What a nanobody needs to hold a charged helical face of a bacterial vitamin B6 protein

The target is pyridoxal phosphate homeostasis protein from Bacteria, which helps cells keep their supply of the active form of vitamin B6 in balance. Its sequence is: MTSVADNLAVIRQRIREAALRAGRDPASVHLLAVSKTVPMERILDACRAGVNVFGENKVQEAVGKLESPGAADCRWHFIGHLQKNKVKYVVGRFDLIHSVDSIELAEKLNAESEKQGMVTNALIQVNVSGEASKYGVDPDHLGDLLRRSGALSGIAVKGLMTIPPYTPDAEEARKHFVSLRTLRDRMCEKAIPGVTLTELSMGMSHDFEIAIEEGATWVRVGTALFGERAG

The binder is a nanobody, numbered sequentially along the chain shown. The starting sequence is: QVQLQESGGGLVQPGGSLRLSCAASGRTSSIAVMSWFRQAPGKEREFVATALWGFSITFYADSVQGRFTVSRDNAKNTVYLQMNSLKPEDTAVYYCAIQLAGRAAGKFDYWGQGTQVTVSS

Predicted complex (target, then binder):
């Protein structure tokens, strides 16, 4: 039995319990295994153990993994910052891109998607903390970005994502998750054409139970699944 | 159990101002979001403004942006709605509502009884 399989069982139980505390169906919460810096052999072991979706942060690393034998048995999301000049390496390779935070990036994704004859699923990354040095669209500009992205035929916006500041006390992250959920709800009430905001990607290894309690549909777990150093 | 009590409604001329208050009492330690809604005669209840607990982030309906200001006093568990430049279209019953932490998205757990605002033409 690999340590990943044991860790997965623990994480699934924690997901189930958090969802039930919030009065939610546990099946409405999906685990995304954060695979940055994880060797492909360990990714495939996790896939065989029942982990279905992997999240990559950097295009160069991700392309190498996606070209490896066995990659097609796994599903892939892109969760890191995506530079506009790297869009062509990403379109058609990932089921969901979590990190769209500007109209310029959305337009680049749209153009490449149309060129390849497909639609790219995306989440809009929102900066809920207000830290100027962090990625993500300012909440005050979210509505405009959604409206303009919804007009792009090569992109399907499915929800929102955030990466809040790390805090040692996981409960301190709750306010950021409430903020993202509230933003999603307010934008849904505007009935923006071309946009269906069902997904909330929020919560990581140290705070995903809190995020689930506040409505997360994707939780991004790395260290709790793969371990910090022993891989 | 949380009880919500709105106050500050009344009759005002167009262009005037009112300040609404919503005080929460009871088991208030888990309040995460406090919001204002309104319902005009014959219309559906609509969102007006929100204040998030622990953040400076506020949200406003397009129809009130720039005229209304929401604020909160967490020590008193009270949300305020300052309404300036009032119009006859603002005539409605105004409701305060809260979401508790740890509840799934979109659901307001407690609602006040409402306070009437009438902007006479």
């Amino acid at each position: 039995m690999t340590s990943v399989a044991d860790n997965l069982a623990v994480i699934r139980q924690r997901i189930r319990e958090a969802a039930l505390r919030a009065g939610r169906d546990p099946a409405s919460v999906h685990l995304l295994a954060v695979s940055k810096t994880v060797p492909m052999e360990r990714i495939l072991d996790a896939c065989r153990a029942g982990v279905n979706v992997f999240g990559e942060n950097k295009v160069q690393e991700a392309v190498g993994k996606l070209e490896s034998p066995g990659a097609a048995d796994c599903r892939w999301h892109f969760i890191g910052h995506l530079q506009k000049n790297k869009v062509k390496y990403v379109v058609g390779r990932f089921d969901l891109i979590h990190s769209v935070d500007s109209i310029e990036l959305a337009e680049k994704l749209n153009a490449e998607s149309e060129k390849q004859g497909m639609v790219t699923n995306a989440l809009i990354q929102v900066n809920v903390s207000g830290e100027a040095s962090k990625y993500g669209v300012d909440p005050d500009h979210l509505g405009d970005l959604l409206r303009r992205s919804g007009a792009l035929s090569g992109i399907a916006v499915k929800g929102l994502m955030t990466i809040p500041p790390y805090t040692p006390d996981a409960e301190e992250a709750r306010k950021h998750f409430v903020s993202l959920r509230t933003l999603r709800d307010r934008m849904c009430e505007k009935a923006i054409p071309g946009v269906t905001l069902t997904e909330l990607s929020m919560g990581m290894s140290h705070d995903f139970e809190i995020a689930i309690e506040e409505g997360a549909t994707w939780v991004r777990v790395g260290t709790a699944l793969f371990g910090e150093r022993a891989g | 159990q949380v009880q919500l009590q709105e106050s500050g409604g009344g009759l005002v001329q167009p262009g005037g101002s009112l300040r609404l208050s919503c005080a929460a009492s009871g088991r208030t330690s888990s309040i995460a979001v406090m919001s204002w809604f309104r319902q005009a005669p014959g219309k559906e209840r609509e969102f007006v403004a929100t204040a998030l607990w622990g953040f400076s982030i506020t949200f406003y309906a397009d129809s009130v942006q720039g005229r209304f200001t929401v604020s909160r006093d967490n020590a008193k568990n009270t949300v305020y709605l300052q309404m300036n430049s009032l119009k006859p279209e603002d005539t409605a019953v105004y409701y305060c509502a809260i979401q508790l932490a740890g509840r799934a998205a979109g659901k307001f757990d407690y609602w006040g009884q409402g306070t009437q605002v009438t902007v006479s033409s």

Every structure and every outcome described here is computed, not measured in a laboratory.

The site is mostly helical and rich in charge. On the target, K175, R181, R186 and K190 supply positive charge, E213 and E214 supply negative charge, and V178, T182 and L183 offer less polar surface. In the starting design, binder CDR2 residues L52, F55 and F59 lie along the helix that carries K175 to K190, with framework residue D62 forming a salt bridge to K190. CDR3 reaches the other side, where Q99 hydrogen-bonds to R181, G102 to E214 through its backbone, and A104 rests against R24.

1. What happens if the aromatic ring at CDR2 position 59 becomes a short acid, F59D? In the starting design, F59 lies against target residues L183 and R186. The mutant is a poorer predicted binder, so the starting design remains the best design so far. The model gives no reliable placement for D59. A likely reason is that a small charged group cannot replace the greasy surface F59 offered to L183, even with positive charge nearby.

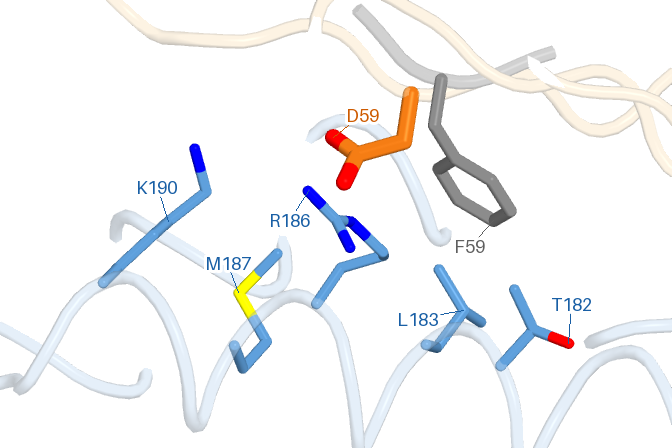
F59D, with the old side chain in gray, the new one in orange and target residues including L183, R186 and K190 in blue. Each close-up shows one of several predicted models, with close polar atoms joined by dashes; the text counts only contacts that most of the models share.

2. Can three phenylalanines be exchanged at once, as F55E + F59L + F108Y? F55 rests on target K175 and H176, F59 on L183 and R186, and CDR3's F108 only grazes R186. This mutant ranks far higher and becomes the best design so far. E55 lies against K175 and hydrogen-bonds to H176, both its side chain and its backbone; L59 keeps both of F59's contacts, and Y108 still only grazes R186. An acid beside K175 is a sensible charge match, but the mutations came together, so none can claim the gain.

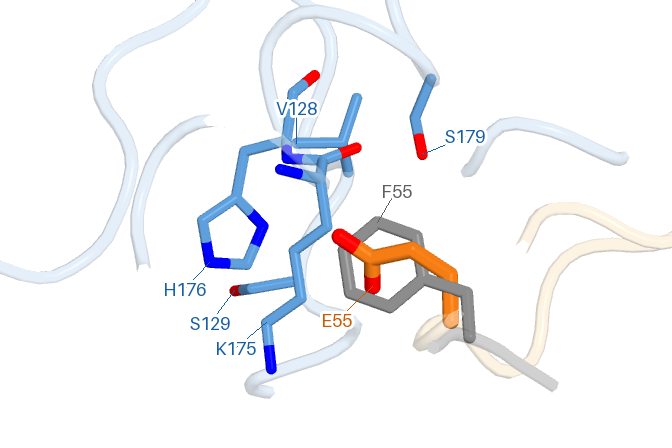
F55E from the triple mutant, near target residues K175, H176 and S179.

3. Does CDR3 position 103 need its positive charge, or will R103N serve? R103 sits loosely near target R181, E213 and E214. The mutant is a better predicted binder and becomes the best design so far. N103 now makes a hydrogen bond to R181 through its own backbone. Removing a positive charge from beside R181 may ease repulsion, though it also gives up a possible attraction to the two glutamates.

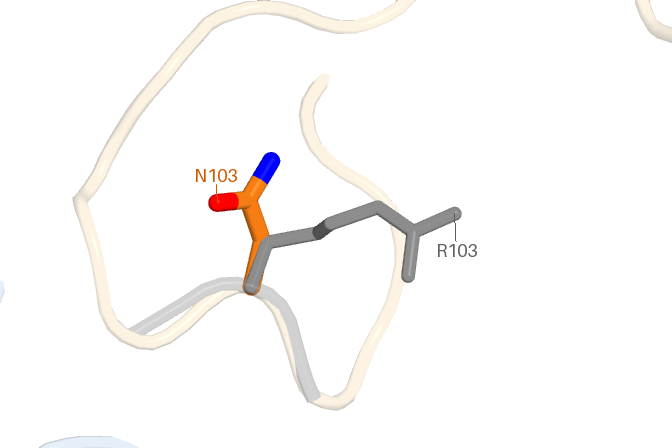
R103N in CDR3, with no target residue close enough to be drawn.

4. What does E55P + N103R + Y108F do? E55 hydrogen-bonds to target H176 and S179, N103 holds R181 through its backbone, and Y108 brushes R186. The mutant is predicted to weaken binding, and the best design so far stays in place. P55 touches only S129, R103 returns to loose contact with R181, E213 and E214, and F108 has no lasting contact. Proline cannot replace glutamate's charge or its side-chain hydrogen bonds, which may contribute, but the three effects cannot be separated.

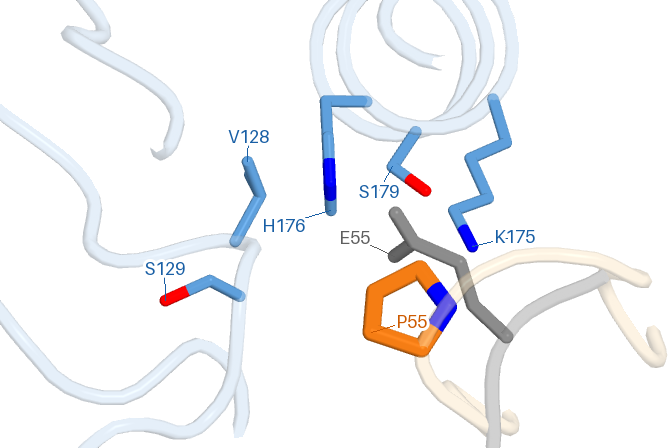
E55P from the triple mutant, near target residues S129, K175, H176 and S179.

5. Is there room for a larger, polar side chain at CDR3 position 104, as in A104H? A104 is a small residue resting against target R24 and E214. The mutant ranks about level with the best design so far, which is kept. H104 retains both contacts, adds A22, and hydrogen-bonds to A22's backbone. The extra contacts bring no predicted gain, and the contacts do not show what offsets them.

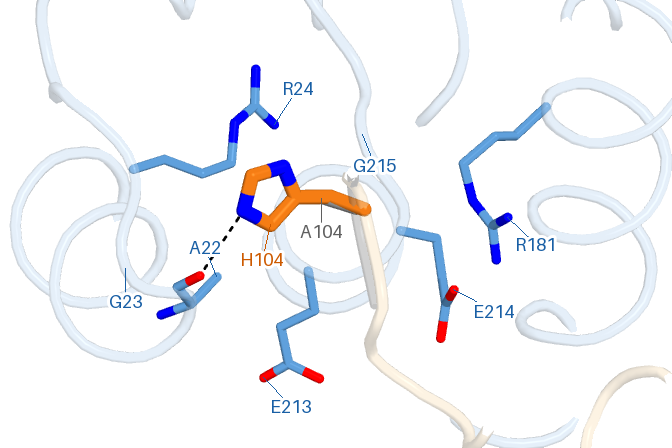
A104H, near target residues A22, R24 and E214.

6. Could a large aromatic ring at CDR3 position 102 capture more surface, as G102W? G102 has no side chain and meets target E214 through a backbone hydrogen bond. The mutant ranks far lower and is not carried forward. Yet W102 keeps that hydrogen bond and lies against R174 and E213, while L59 gains contact with T182. Tryptophan's bulk may carry a cost that this list of contacts does not reveal.

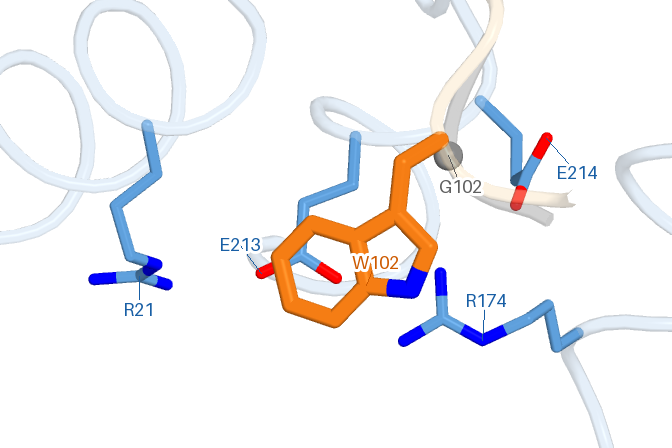
G102W, near target residues R174, E213 and E214.

7. How does the interface respond to L52Y + E55D + Q99W? L52 lies against target S179 and T182, E55 hydrogen-bonds to H176 and S179, and Q99 hydrogen-bonds to R181. Predicted binding is much weaker, and the best design so far is unchanged. None of the three new side chains has a reliable modelled position. Tryptophan cannot offer R181 the amide that glutamine does, and aspartate is shorter than glutamate, but the blame cannot be divided among the three.

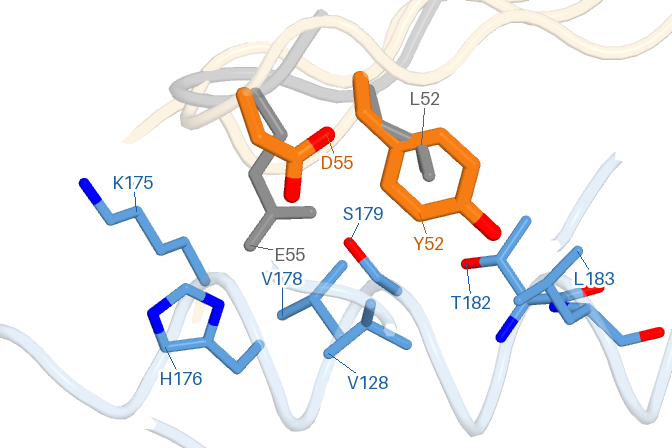
L52Y + E55D laid onto the earlier design's pose, near target residues K175, H176, S179 and T182.

8. Does a touch of polarity matter at CDR1 position 32, in A32S? A32 rests against target V178. The mutant is predicted to bind about as well as the best design so far, which is retained. S32 keeps the V178 contact, and A104 gains a backbone-to-backbone hydrogen bond with E213. Serine is nearly as small as alanine, which probably explains why the change is tolerated.

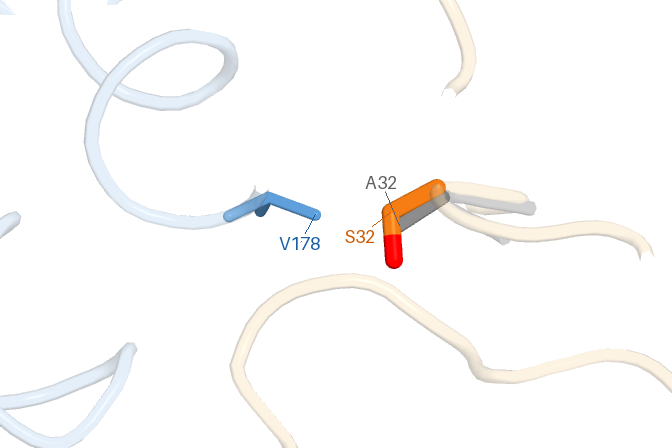
A32S, beside target residue V178.

9. What about a bigger aromatic at position 104, A104Y? As before, A104 sits against target R24 and E214. This mutant is a poorer predicted binder, so A104 stays. Y104 keeps both neighbors, adds G215, and hydrogen-bonds to the backbone of G23. Since histidine is tolerated here, tyrosine's greater size may be the problem, despite its added contacts.

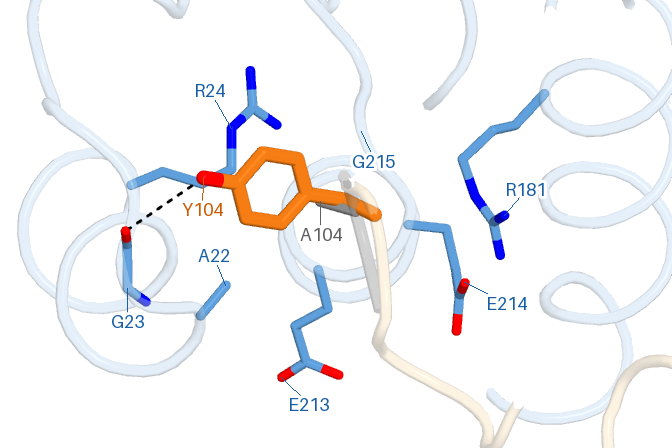
A104Y, near target residues G23, R24, E214 and G215.

10. What if the charge at CDR2 position 55 is reversed with E55R? E55 hydrogen-bonds to target H176 and S179. The mutant is predicted to weaken binding, and E55 is kept. R55 still bonds to S179, reaches the backbones of V128 and K175, and lies against K175, but the H176 bond goes, as does neighboring I57's contact with V128. Placing a positive charge beside K175 is probably unfavorable.

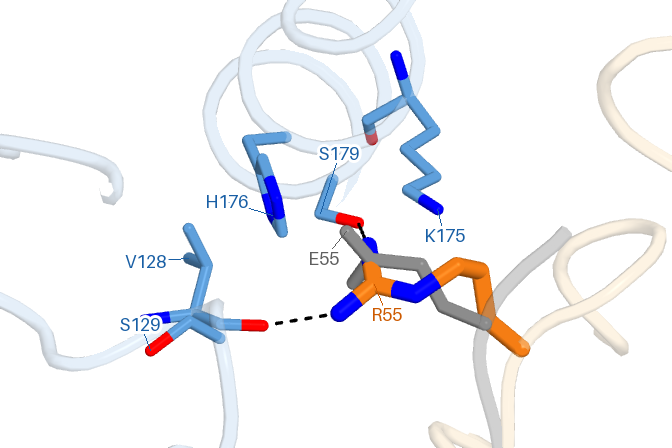
E55R, near target residues V128, K175, H176 and S179.

11. Would tyrosine, an aromatic with a polar group, suit position 102 in G102Y? G102 offers target E214 only its backbone. The mutant ranks far lower, leaving the best design so far as it was. Y102 keeps the backbone bond, lies against R174 and E213, and hydrogen-bonds to R174. As with tryptophan, more contacts accompany a worse prediction, so a large aromatic side chain seems poorly suited here.

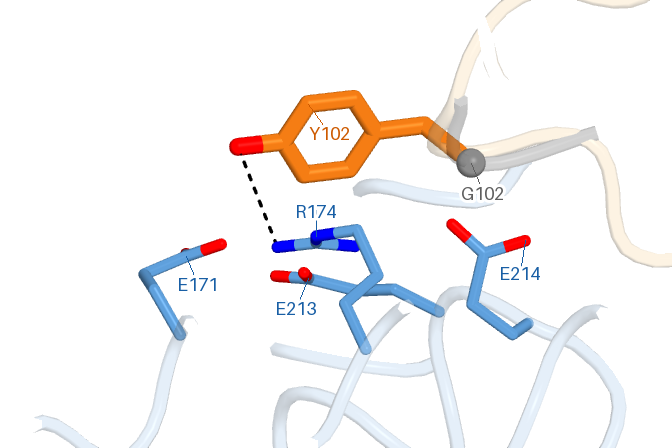
G102Y, near target residues R174, E213 and E214.

12. Can position 59 take a ring with a hydroxyl, as L59Y? L59 lies against target L183 and R186. Here the predicted loss is large, and L59 remains. The model finds no dependable position for Y59. Tyrosine is larger and more polar than leucine, either of which could disturb the fit beside L183.

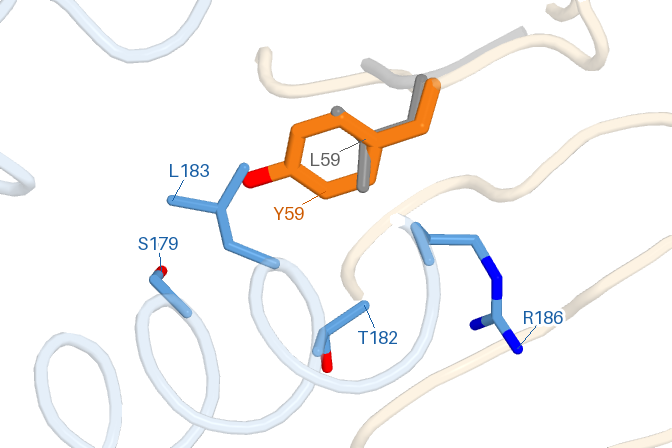
L59Y, near target residues S179, T182, L183 and R186.

13. Does a residue that does not touch the target matter, as in S56P? S56, in CDR2, has no lasting contact with it. The mutant is a better predicted binder and becomes the best design so far. P56 makes no contact either; nearby, L59 gains T182 while I57 loses V128. That exchange does not clearly explain the improvement.

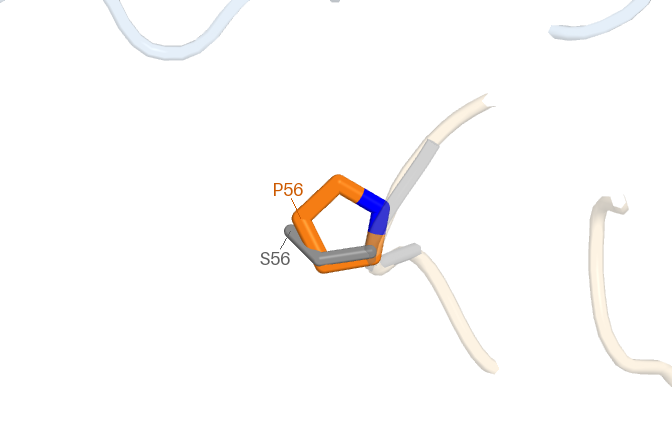
S56P in CDR2, with no target residue close enough to be drawn.

14. Is the tryptophan at CDR2 position 53 needed, or will W53I do? W53 has no lasting contact with the target. The mutant is predicted to perform much the same, and the best design so far is kept. I53 makes no contact either, which fits the lack of change.

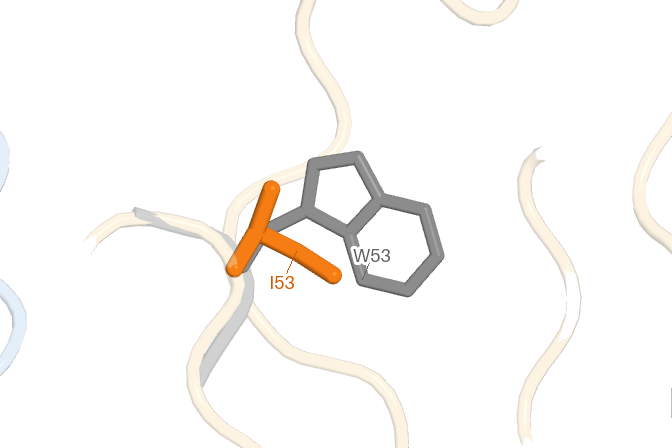
W53I in CDR2, with no target residue close enough to be drawn.

15. What is lost if CDR3 position 108 is stripped bare with Y108G? Y108 now hydrogen-bonds to target R186. The mutant ranks lower, and Y108 is retained. G108 has no lasting contact, and two neighbors suffer: N103 loses its backbone bond to R181, and A104 its contact with R24. Glycine has no side chain with which to replace tyrosine's, and that probably contributes.

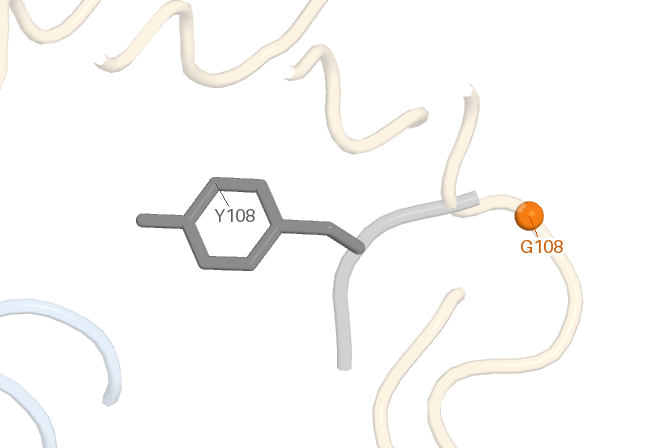
Y108G, with the old binder laid onto the new pose and no target residue close enough to be drawn.

16. Could a compact, nonaromatic side chain work at position 102, as G102P? G102 still meets target E214 through its backbone. The mutant is predicted to strengthen binding and becomes the best design so far. P102 rests against E213 in place of that bond, N103's backbone now bonds to E214, and D62 adds a salt bridge to R147. Proline's modest size may suit a spot where the large aromatics do not.

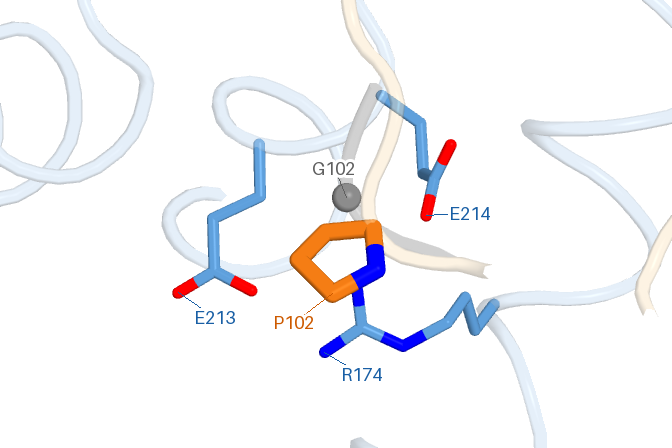
G102P, near target residues R174, E213 and E214.

The last mutant is the overall best, predicted to bind far better than the starting design. It carries F55E, S56P, F59L, G102P, R103N and F108Y: QVQLQESGGGLVQPGGSLRLSCAASGRTSSIAVMSWFRQAPGKEREFVATALWGEPITLYADSVQGRFTVSRDNAKNTVYLQMNSLKPEDTAVYYCAIQLAPNAAGKYDYWGQGTQVTVSS

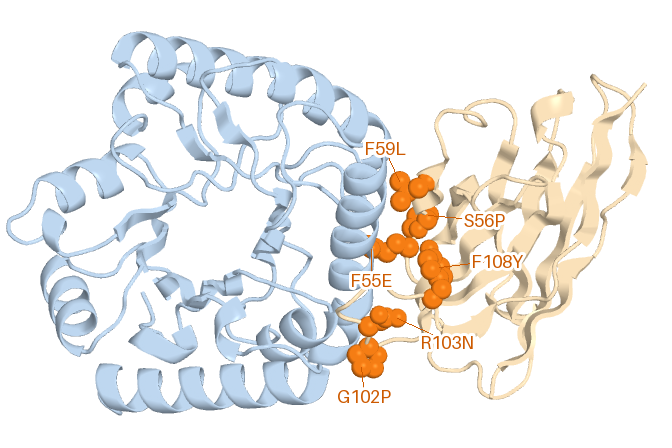
The whole final complex, with the target in pale blue, the binder in pale orange and the side chains that differ from the start as orange spheres.

For this target, the predictions favor a binder whose CDR2 matches the mixed character of the helix. Position 55 does best with glutamate, which can meet K175, H176 and S179; arginine alone is worse, while proline and aspartate failed only in combinations. Position 59 favors leucine against L183 and R186, and disfavors aspartate and tyrosine. L52 and Q99 contact the helix too, but were changed only together, so their individual needs remain open. D62 supplies useful negative charge for R147 and K190.

In CDR3, position 102 favors compact proline over glycine, and large aromatics should be avoided. Asparagine is preferred to arginine at 103, where the backbone does the bonding. Position 104 is best kept small, although histidine is tolerated, and 108 needs a side chain, with tyrosine the present choice. At CDR1 position 32, alanine and serine serve equally well beside V178. The broader lesson is that added contacts do not guarantee a better prediction: size and charge must also suit the site.